# Reading a Designed Interface on Threonylcarbamoyl-AMP Synthase

Our target today is threonylcarbamoyl-AMP synthase from Vibrionales, in a sequence that may be one domain of the protein. The enzyme family makes an activated intermediate used in tRNA modification. Everything I show, structures and outcomes alike, is computed by a prediction model, and none of it has been tested at the bench.

The target sequence: MANVEQCVEALRRGEVIAYPTEGVFGVGCDPDDSSAIEALLAVKDRQKAKGLILIAASLEQLNGYIDMSQLPDSVKEQVKASWPGPVTWVMPKGEKVTSWVSGQFDTVAVRVSDHPDVQALCQAFGKPITSTSANLAGEPPCMSVADVELHLAERVKTVFDGKTGNRDKPTEIRDALTGNILRQG

The binder is a small protein of 69 residues, and its starting sequence: LDGFTQDEVIDLLKEALRLPSKSPKTFKYTLAAVYVMADDESLAAFKKEAEELLKIFDKIAKQEREAAQ

Computed backbone of the complex, before any changes:
């Protein structure tokens, strides 16, 4: 098990970490490090084409990763009102986002989480972290440090010592071009 | 818990197919959400058709940009 400092050191080395989110544990790495993302995809046996979520501590951390200038003003206000919170938005990607994050799309799925461990990790790291569920292909997501250590220990060496949030529903997912809810949270 | 279920994937694709000519970008954003959030089993039934439709929308979008020049 690892603390914030140990996880940030792992991220800076280009390593994959496991960490708790609102409902499940996720795995993530430095979004600007293609070798780190390649390692994360290998942990999951995940296709690059599917893309990854970026999770952040603040809207300011998403500068350069999203292009809000393409959004209607009403949607910009809805984005700001939803965050920090359990709402993921599909956004036009910014100049910092490569195909390692966006996959086959010119969009990026992003969330500013109010989970205290995500806040601490992203604040200490100083930028967003990539995110996908902590599971092997075809298996349910890990819900605890014990699950991660049991199922992913050979692949992910650094596991944040924390607990998932109290959320019993999936996060809400919205389309930033229209504000439409794709999945109600 | 953060992933889309097979039913959610089906519902999103039906909605997007209902309005493809009105919002090619919205279909693309819906598909991006489904790809990033859904597991491979949930995608399997629709992946080929979704990828073909994505190619069609990219072609339409390119034609619209060129016509506006």
């Amino acid at each position: 098990m690892a603390n914030v400092e140990q996880c940030v050191e792992a991220l800076r080395r280009g390593e994959v970490i496991a960490y708790p989110t609102e409902g499940v544990f996720g795995v993530g790495c430095d979004p600007d490090d293609s070798s780190a993302i390649e390692a994360l995809l290998a942990v999951k046996d995940r296709q690059k084409a599917k893309g990854l979520i970026l999770i952040a501590a603040s809207l300011e951390q998403l500068n350069g990763y999203i292009d809000m200038s393409q959004l209607p003003d009403s949607v910009k206000e809805q984005v700001k009102a939803s965050w920090p919170g359990p709402v993921t938005w599909v956004m036009p990607k910014g100049e910092k986002v490569t195909s390692w994050v966006s996959g086959q799309f010119d969009t990026v799925a992003v969330r500013v989480s109010d989970h205290p461990d995500v806040q601490a990790l992203c604040q200490a790291f100083g930028k967003p972290i990539t995110s996908t569920s902590a599971n092997l292909a075809g298996e349910p997501p890990c819900m605890s440090v014990a699950d991660v250590e049991l199922h992913l220990a050979e692949r992910v060496k650094t596991v944040f010592d924390g607990k998932t949030g109290n959320r019993d529903k999936p996060t809400e997912i919205r389309d930033a071009l229209t504000g439409n809810i794709l999945r109600q949270g | 818990l953060d992933g889309f279920t097979q039913d959610e994937v089906i519902d999103l694709l039906k909605e997007a197919l209902r309005l493809p000519s009105k919002s090619p970008k919205t279909f693309k954003y819906t598909l991006a959400a489904v790809y990033v959030m859904a597991d491979d089993e949930s995608l399997a039934a629709f992946k080929k058709e979704a990828e073909e439709l994505l190619k069609i929308f990219d072609k339409i979008a390119k034609q619209e940009r060129e016509a506006a020049q």

The site on the target mixes greasy and charged surface. V90, P92, L177 and L182 offer hydrophobic patches, F105 offers an aromatic ring, and K50, D106 and R183 offer charge. The starting binder meets it with an N-terminal loop and three helices. In the loop, F4 packs against the target's I173 and R183. On helix 2, K28 pairs with the target's D106, while Y29, Y35 and M37 cover hydrophobic and mixed surface. On helix 3, D40 pairs with the target's K50.

Each design below changes the best one so far, which I call the reference. Replacements join the reference only when the whole design is predicted to improve on it.

## 1. K28L + Y35F

The effect of K28L + Y35F on binding is predicted to be strongly detrimental, so the reference stays as it is. Both residues sit on helix 2. In the reference, K28 forms a salt bridge with the target's D106, and Y35 packs against the target's K50, Q104 and F105. With the replacements, the model finds no settled placement for the binder, so we have no new contacts to read. A likely factor is charge: leucine cannot pair with D106. Y35F keeps the ring and loses only the hydroxyl, but its own share of the damage is not separated here.

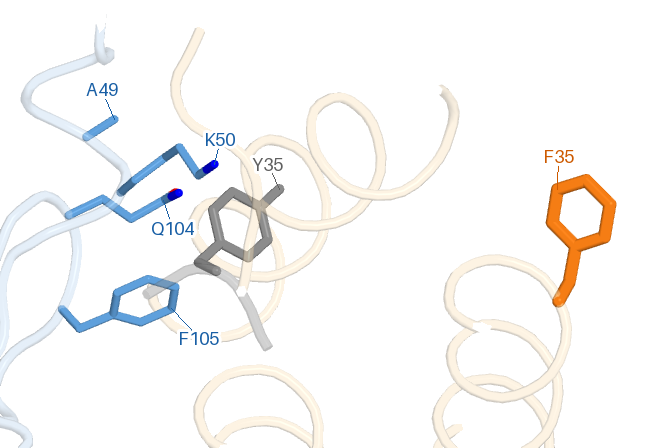
Close-up of Y35F laid onto the earlier design's pose, with the old side chain in gray, the new one in orange, and the target's A49, K50, Q104 and F105 in blue. Throughout, dashed lines are the polar contacts of just the one model drawn; a bond that most other predictions lack is treated as absent in the text.

## 2. L13F + L31I

Variant L13F + L31I gives a predicted gain in affinity, and both replacements enter the reference. L13, on helix 1, has no steady contact with the target, and neither does F13. On helix 2, I31 keeps the packing against the target's F105 that L31 had. The visible change is elsewhere: the binder's E51, on helix 3, now hydrogen-bonds to the target's Q104. That extra polar contact may contribute, but we can't say which replacement brings it about.

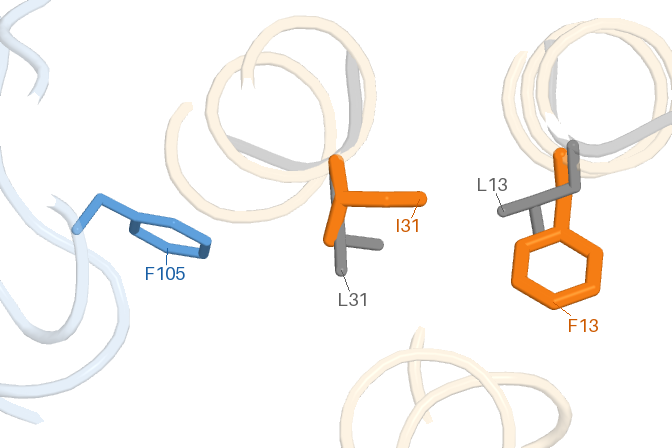
Close-up of L31I and L13F, with the target's F105.

## 3. L1V + Y35K + K47H

Next entry, L1V + Y35K + K47H, binder against the target: a large predicted regression from the reference, which is kept. L1, in the N-terminal loop, only grazes the target's V24 and P170. Y35 packs against the target's K50 and F105, and K47, on helix 3, hydrogen-bonds to the target's Q47. None of these contacts can be traced afterwards, because the binder no longer has a dependable predicted position. Lysine has no aromatic ring to set against F105, which may be part of the problem. The other two replacements could matter as well.

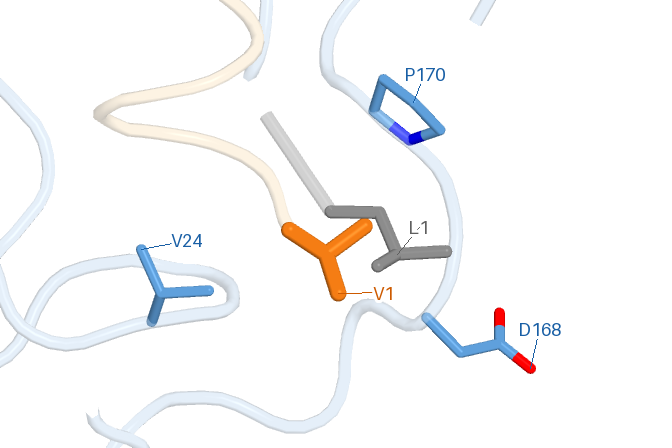
Close-up of L1V, with the target's V24, D168 and P170.

## 4. Q6E + M37L

The effect of Q6E + M37L on binding is predicted to be strongly detrimental, and the reference is unchanged. Q6, on helix 1, has no steady contact with the target. M37, on helix 2, packs against the target's I53 and I173. The predicted pose is lost with the pair in place. Leucine is still hydrophobic and similar in size to methionine, so the old contacts give no clear reason for so large a drop.

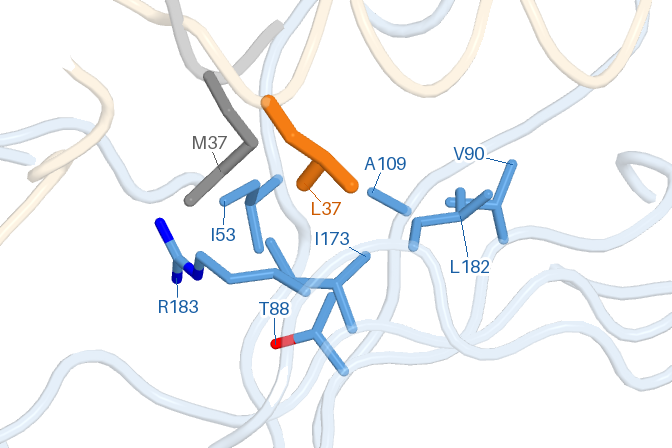
Close-up of M37L, with the target's I53, T88, V90, A109, I173, L182 and R183.

## 5. D2L + D40W + E51H

Variant D2L + D40W + E51H gives a large predicted loss of affinity, so none of it is carried forward. In the loop, D2 hydrogen-bonds to the target's T171 and packs against it, while its backbone hydrogen-bonds to the target's R183. On helix 3, D40 forms a salt bridge with the target's K50, and E51 hydrogen-bonds to the target's Q104. The model cannot place the altered binder with confidence. One plausible cause is that tryptophan has no negative charge to pair with K50. With three polar contacts disturbed at once, the blame can't be divided.

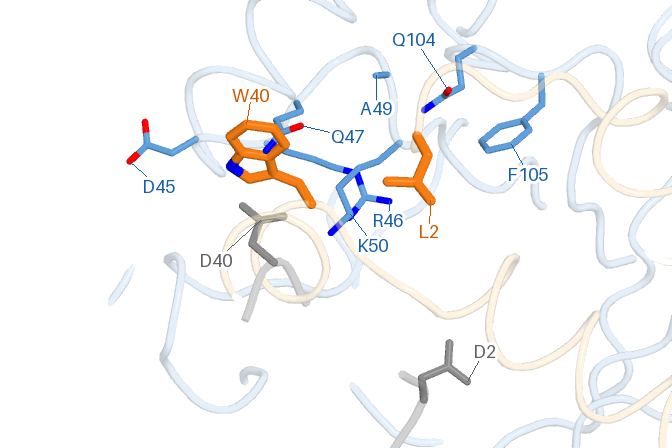
Close-up of D2L and D40W laid onto the earlier design's pose, with the target's D45, R46, Q47, A49, K50, Q104 and F105.

## 6. A32L + D39E

Next entry, A32L + D39E, binder against the target: a large predicted step back from the reference, which stands. A32 is a small residue on helix 2, packed against the target's F105. D39, in the loop after that helix, lightly touches the target's K50. Afterwards no reliable arrangement is predicted. D39E keeps its negative charge, whereas A32L adds bulk beside F105, so crowding there is a reasonable suspicion, though not an isolated one.

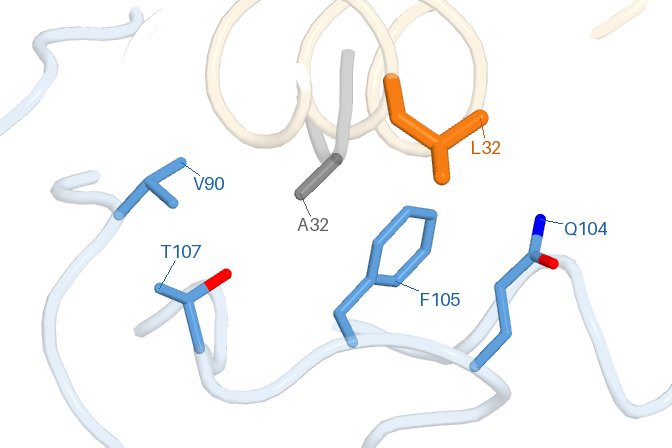
Close-up of A32L, with the target's V90, Q104, F105 and T107.

## 7. L17R + T26L + M37L

The effect of L17R + T26L + M37L on binding is predicted to be favorable, and all three replacements join the reference. R17, on helix 1, has no steady target contact, just like L17 before it. On helix 2, T26 only grazes the target's D175 and T178, while L26 packs against both. L37 keeps M37's packing on the target's I53 and I173.

The rest of the interface shifts too. The binder's V36 now packs on the target's G51, L54 on Q104, and F57 on F105. In exchange, Y29 loses M91, I31 loses F105, and K47 loses its hydrogen bond to Q47. The larger, greasier side chain at 26 may help, but the three replacements arrive together. M37L also appeared in the failed pair with Q6E, so its effect seems to depend on its company.

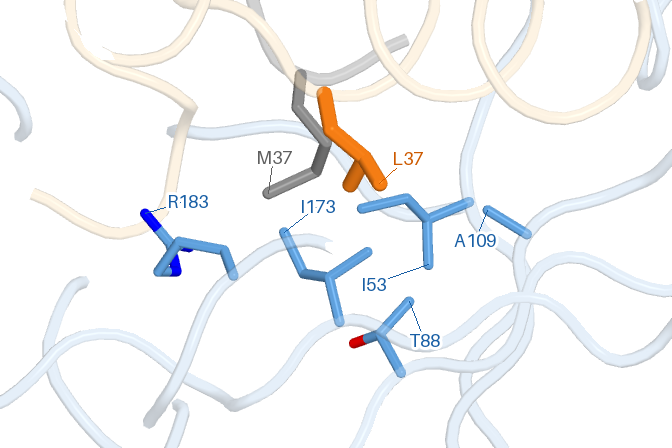
Close-up of M37L, with the target's I53, T88, A109, I173 and R183.

## 8. I10K + T30I

Variant I10K + T30I gives a predicted gain in affinity, and both replacements are carried forward. Position 10, on helix 1, has no steady contact with the target before or after. Position 30, on helix 2, lightly touches the target's L182 both as threonine and as isoleucine. The contacts therefore don't explain the improvement.

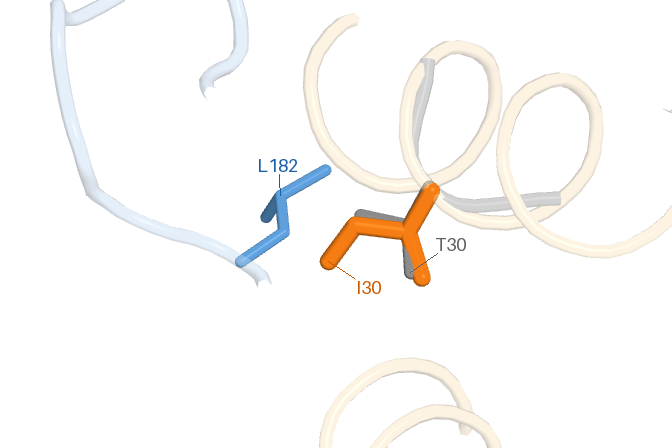
Close-up of T30I, with the target's L182.

## 9. L12F + L54D

Next entry, L12F + L54D, binder against the target: a large predicted regression from the reference, which is retained. On helix 1, F12 still packs on the target's L182, as L12 does. On helix 3, L54 packs on the target's Q104 and F105, but D54 only brushes Q104. A charged aspartate is a poor substitute for leucine beside an aromatic ring, which may explain part of the loss.

Some contacts actually appear: the binder's K25 packs on L177, Y29 on M91, and I31 on F105. V36 loses its packing on L52. Extra contacts evidently don't guarantee a better prediction.

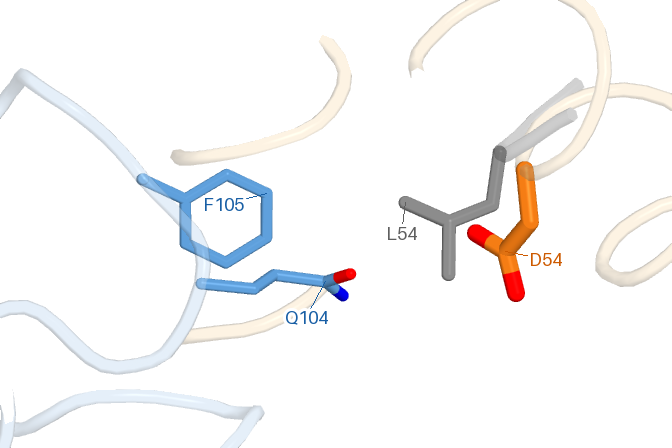
Close-up of L54D, with the target's Q104 and F105.

## 10. F4V + Y35E

The effect of F4V + Y35E on binding is predicted to be strongly detrimental, leaving the reference in place. F4, in the loop, packs against the target's I173, L182 and R183. Y35, on helix 2, packs on the target's F105. The replacements leave the binder without a trustworthy predicted pose. Both remove an aromatic ring from the interface, and that shared loss may matter, although the pair doesn't tell us which position matters more.

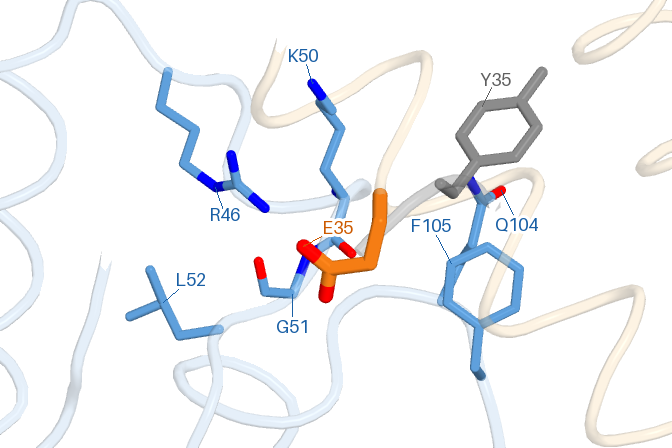
Close-up of Y35E laid onto the earlier design's pose, with the target's R46, K50, G51, L52, Q104 and F105.

## 11. E8Q + K25E

Variant E8Q + K25E gives a large predicted loss of affinity, and the reference holds. On helix 1, E8 packs against the target's R183 and forms a salt bridge with it. Q8 barely reaches that arginine. On helix 2, position 25 goes from a light touch on the target's L177 to packing against it. Elsewhere, the binder's D2 loses its side-chain hydrogen bond to the backbone of T171. Glutamine is neutral, so the missing charge opposite R183 is a likely contributor.

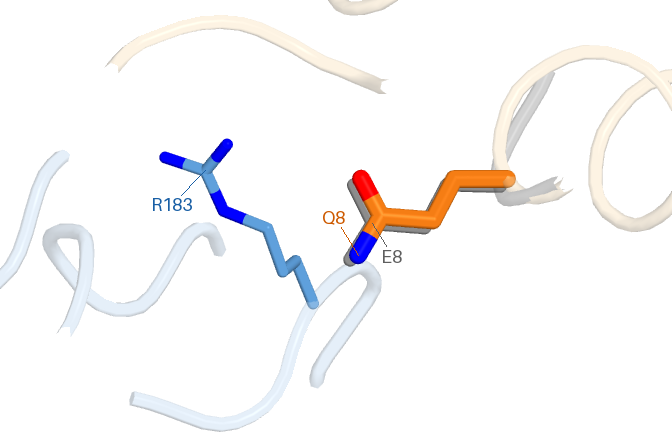
Close-up of E8Q, with the target's R183.

## 12. E8R + L54A + F57M

Next entry, E8R + L54A + F57M, binder against the target: a large predicted decline from the reference, which remains. R8 gives up the salt bridge with the target's R183 and hydrogen-bonds instead to the backbone of L182. On helix 3, A54 loses the steady contact L54 had with the target's Q104 and F105, while M57 still packs on F105 as F57 did.

Y29 gains packing on M91, but D2 loses its side-chain hydrogen bond to the backbone of T171, and L12 loses L182. Placing arginine near the target's own arginine swaps attraction for repulsion, a probable part of the cost.

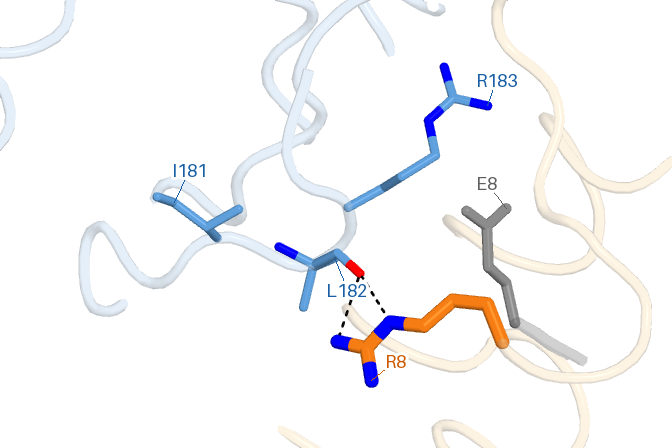
Close-up of E8R, with the target's I181, L182 and R183.

## 13. L1Q + E8W

The effect of L1Q + E8W on binding is predicted to be strongly detrimental, so the reference is kept. L1, in the loop, lightly touches the target's V24, P141 and P170, while E8 has its salt bridge with R183. The predicted placement falls apart after the change. Tryptophan is large but uncharged, so it cannot replace that salt bridge. L1Q may add to the loss.

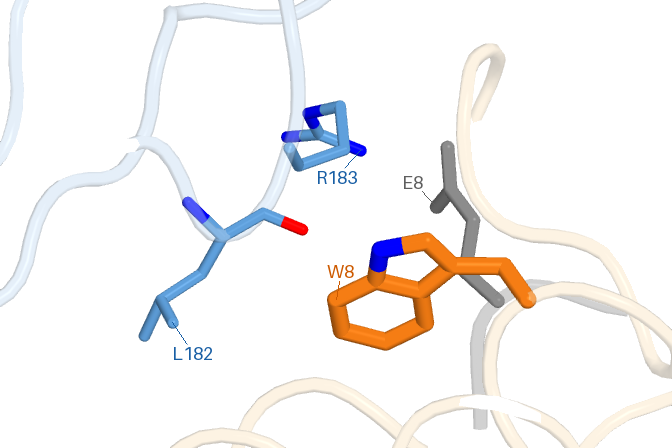
Close-up of E8W laid onto the earlier design's pose, with the target's L182 and R183.

## 14. E8D + K28S + A38N

Variant E8D + K28S + A38N gives a large predicted loss of affinity, and nothing is carried forward. E8 pairs with the target's R183, K28 pairs with the target's D106, and A38, in the loop after helix 2, grazes the target's K50. No firm pose emerges for the new binder. Serine has no charge to offer D106, which is the simplest suspicion. Aspartate does keep the negative charge at position 8, though on a shorter side chain.

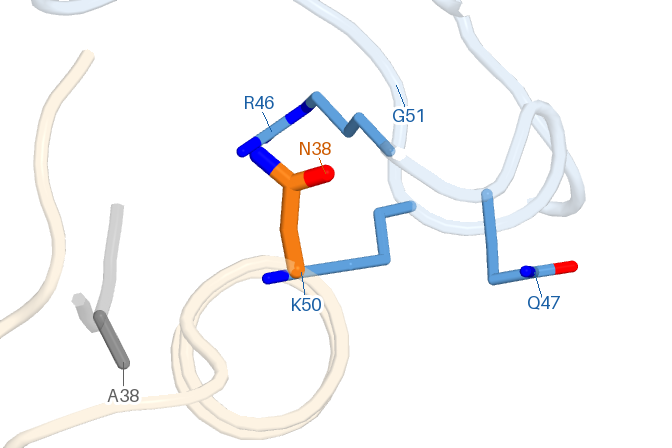
Close-up of A38N laid onto the earlier design's pose, with the target's R46, Q47, K50 and G51.

## 15. L1S + L43S

Next entry, L1S + L43S, binder against the target: a large predicted regression from the reference, which stays. L1 makes light contact with the target's V24, P141 and P170, and L43, on helix 3, lightly touches the target's K50. With serine at both positions, the model is no longer sure where the binder sits. Such slight contacts don't readily account for so large a drop.

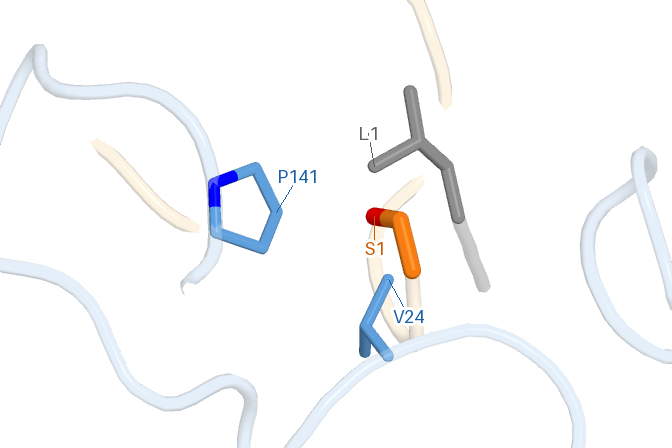
Close-up of L1S, with the target's V24 and P141.

## 16. L12H + Y29H

The effect of L12H + Y29H on binding is predicted to be strongly detrimental, and the reference is unchanged. H12 still packs on the target's L182 and adds a hydrogen bond to its backbone. On helix 2, Y29 packs on the target's V90, P92, T107, D175 and L177. H29 keeps only T107 and D175, with a new hydrogen bond to D175.

The backbone of A38 also gains a hydrogen bond to K50, while V36 loses L52. Histidine is smaller and more polar than tyrosine, so lost hydrophobic coverage may outweigh the added hydrogen bonds.

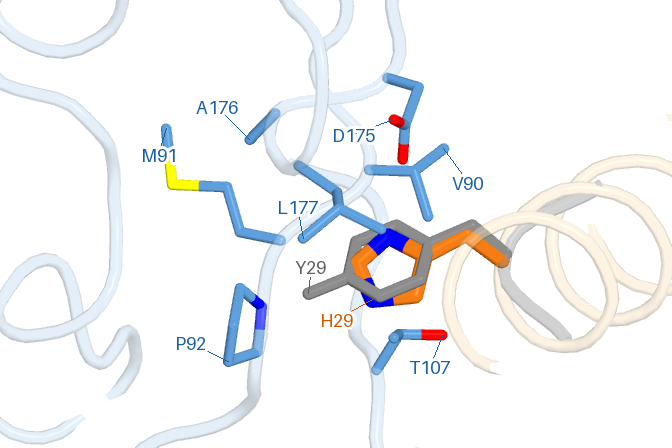
Close-up of Y29H, with the target's V90, M91, P92, T107, D175, A176 and L177.

## 17. E8D + L12R

Variant E8D + L12R gives a large predicted loss of affinity, and the reference stands. Both positions lie on helix 1, where E8 pairs with the target's R183 and L12 packs on the target's L182. Once they change, the binding position can't be predicted with any assurance. Arginine puts a charge where a greasy side chain met leucine, a plausible source of trouble. E8D keeps its charge, and its separate effect remains unknown.

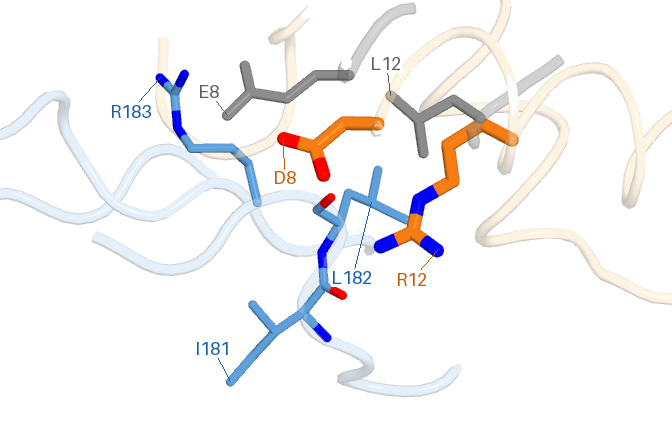
Close-up of L12R and E8D laid onto the earlier design's pose, with the target's I181, L182 and R183.

## 18. F4L + K28W + L43V

Next entry, F4L + K28W + L43V, binder against the target: a large predicted fall from the reference, so all three are left out. F4 packs on the target's I173, L182 and R183, K28 pairs with the target's D106, and L43 touches K50 lightly. The altered binder has no pose we can rely on. Tryptophan, like leucine and serine before it, lacks the positive charge that K28 presents to D106, which may be one cause among three.

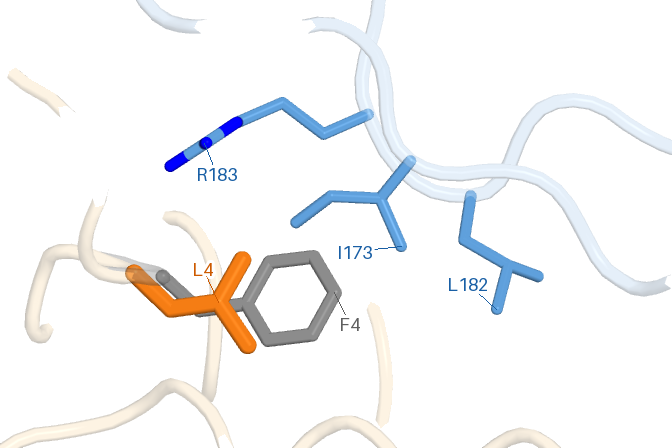
Close-up of F4L, with the target's I173, L182 and R183.

## The design that remains

The best design is the reference set by I10K + T30I. It also carries L13F, L31I, L17R, T26L and M37L, and it is predicted to bind far better than the starting design.

Its sequence: LDGFTQDEVKDLFKEARRLPSKSPKLFKYIIAAVYVLADDESLAAFKKEAEELLKIFDKIAKQEREAAQ

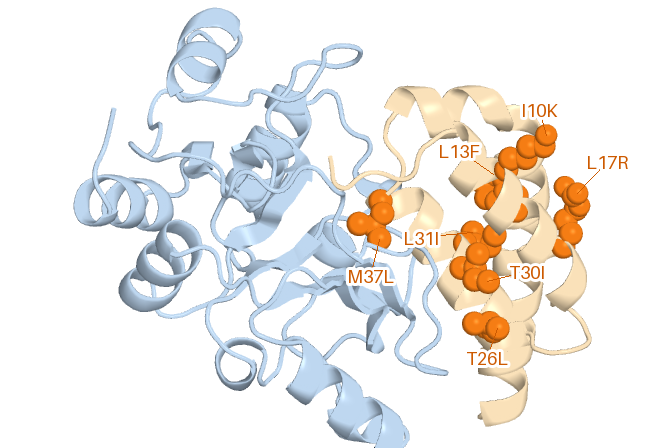
The whole final complex, with the target in pale blue, the binder in pale orange, and the side chains that differ from the start as orange spheres.

## What this target wants from a binder

The predictions favor charge matched to charge. They keep a positive residue at 28 facing the target's D106, a negative one at 40 facing K50, and glutamate at 8 facing R183. Leucine, serine and tryptophan all fail at 28, as do glutamine, arginine, tryptophan and aspartate at 8, and tryptophan at 40. Every one of those failures included other replacements, so these are strong suspicions, not isolated effects. The final model also leaves the binder's E64 close to the target's D106, a pairing of like charges worth watching.

They also favor aromatic side chains at 4, 29 and 35, and hydrophobic ones at 12, 37 and 54. Leucine at 26 belongs to a design that improved. Small A32 is kept beside F105, and a larger residue there is suspect. Phenylalanine at 12 keeps its packing and still appears in a failed design, so preserving one contact is not enough.

Some positions call for humility. Changes at 1 and 43 accompany large predicted losses despite faint contacts, while changes at 10, 13 and 17 accompany gains with no steady contact at all. What the predictions favor, then, is holding the charged pairs and the greasy core steady, and avoiding polar or mismatched side chains where the target is hydrophobic.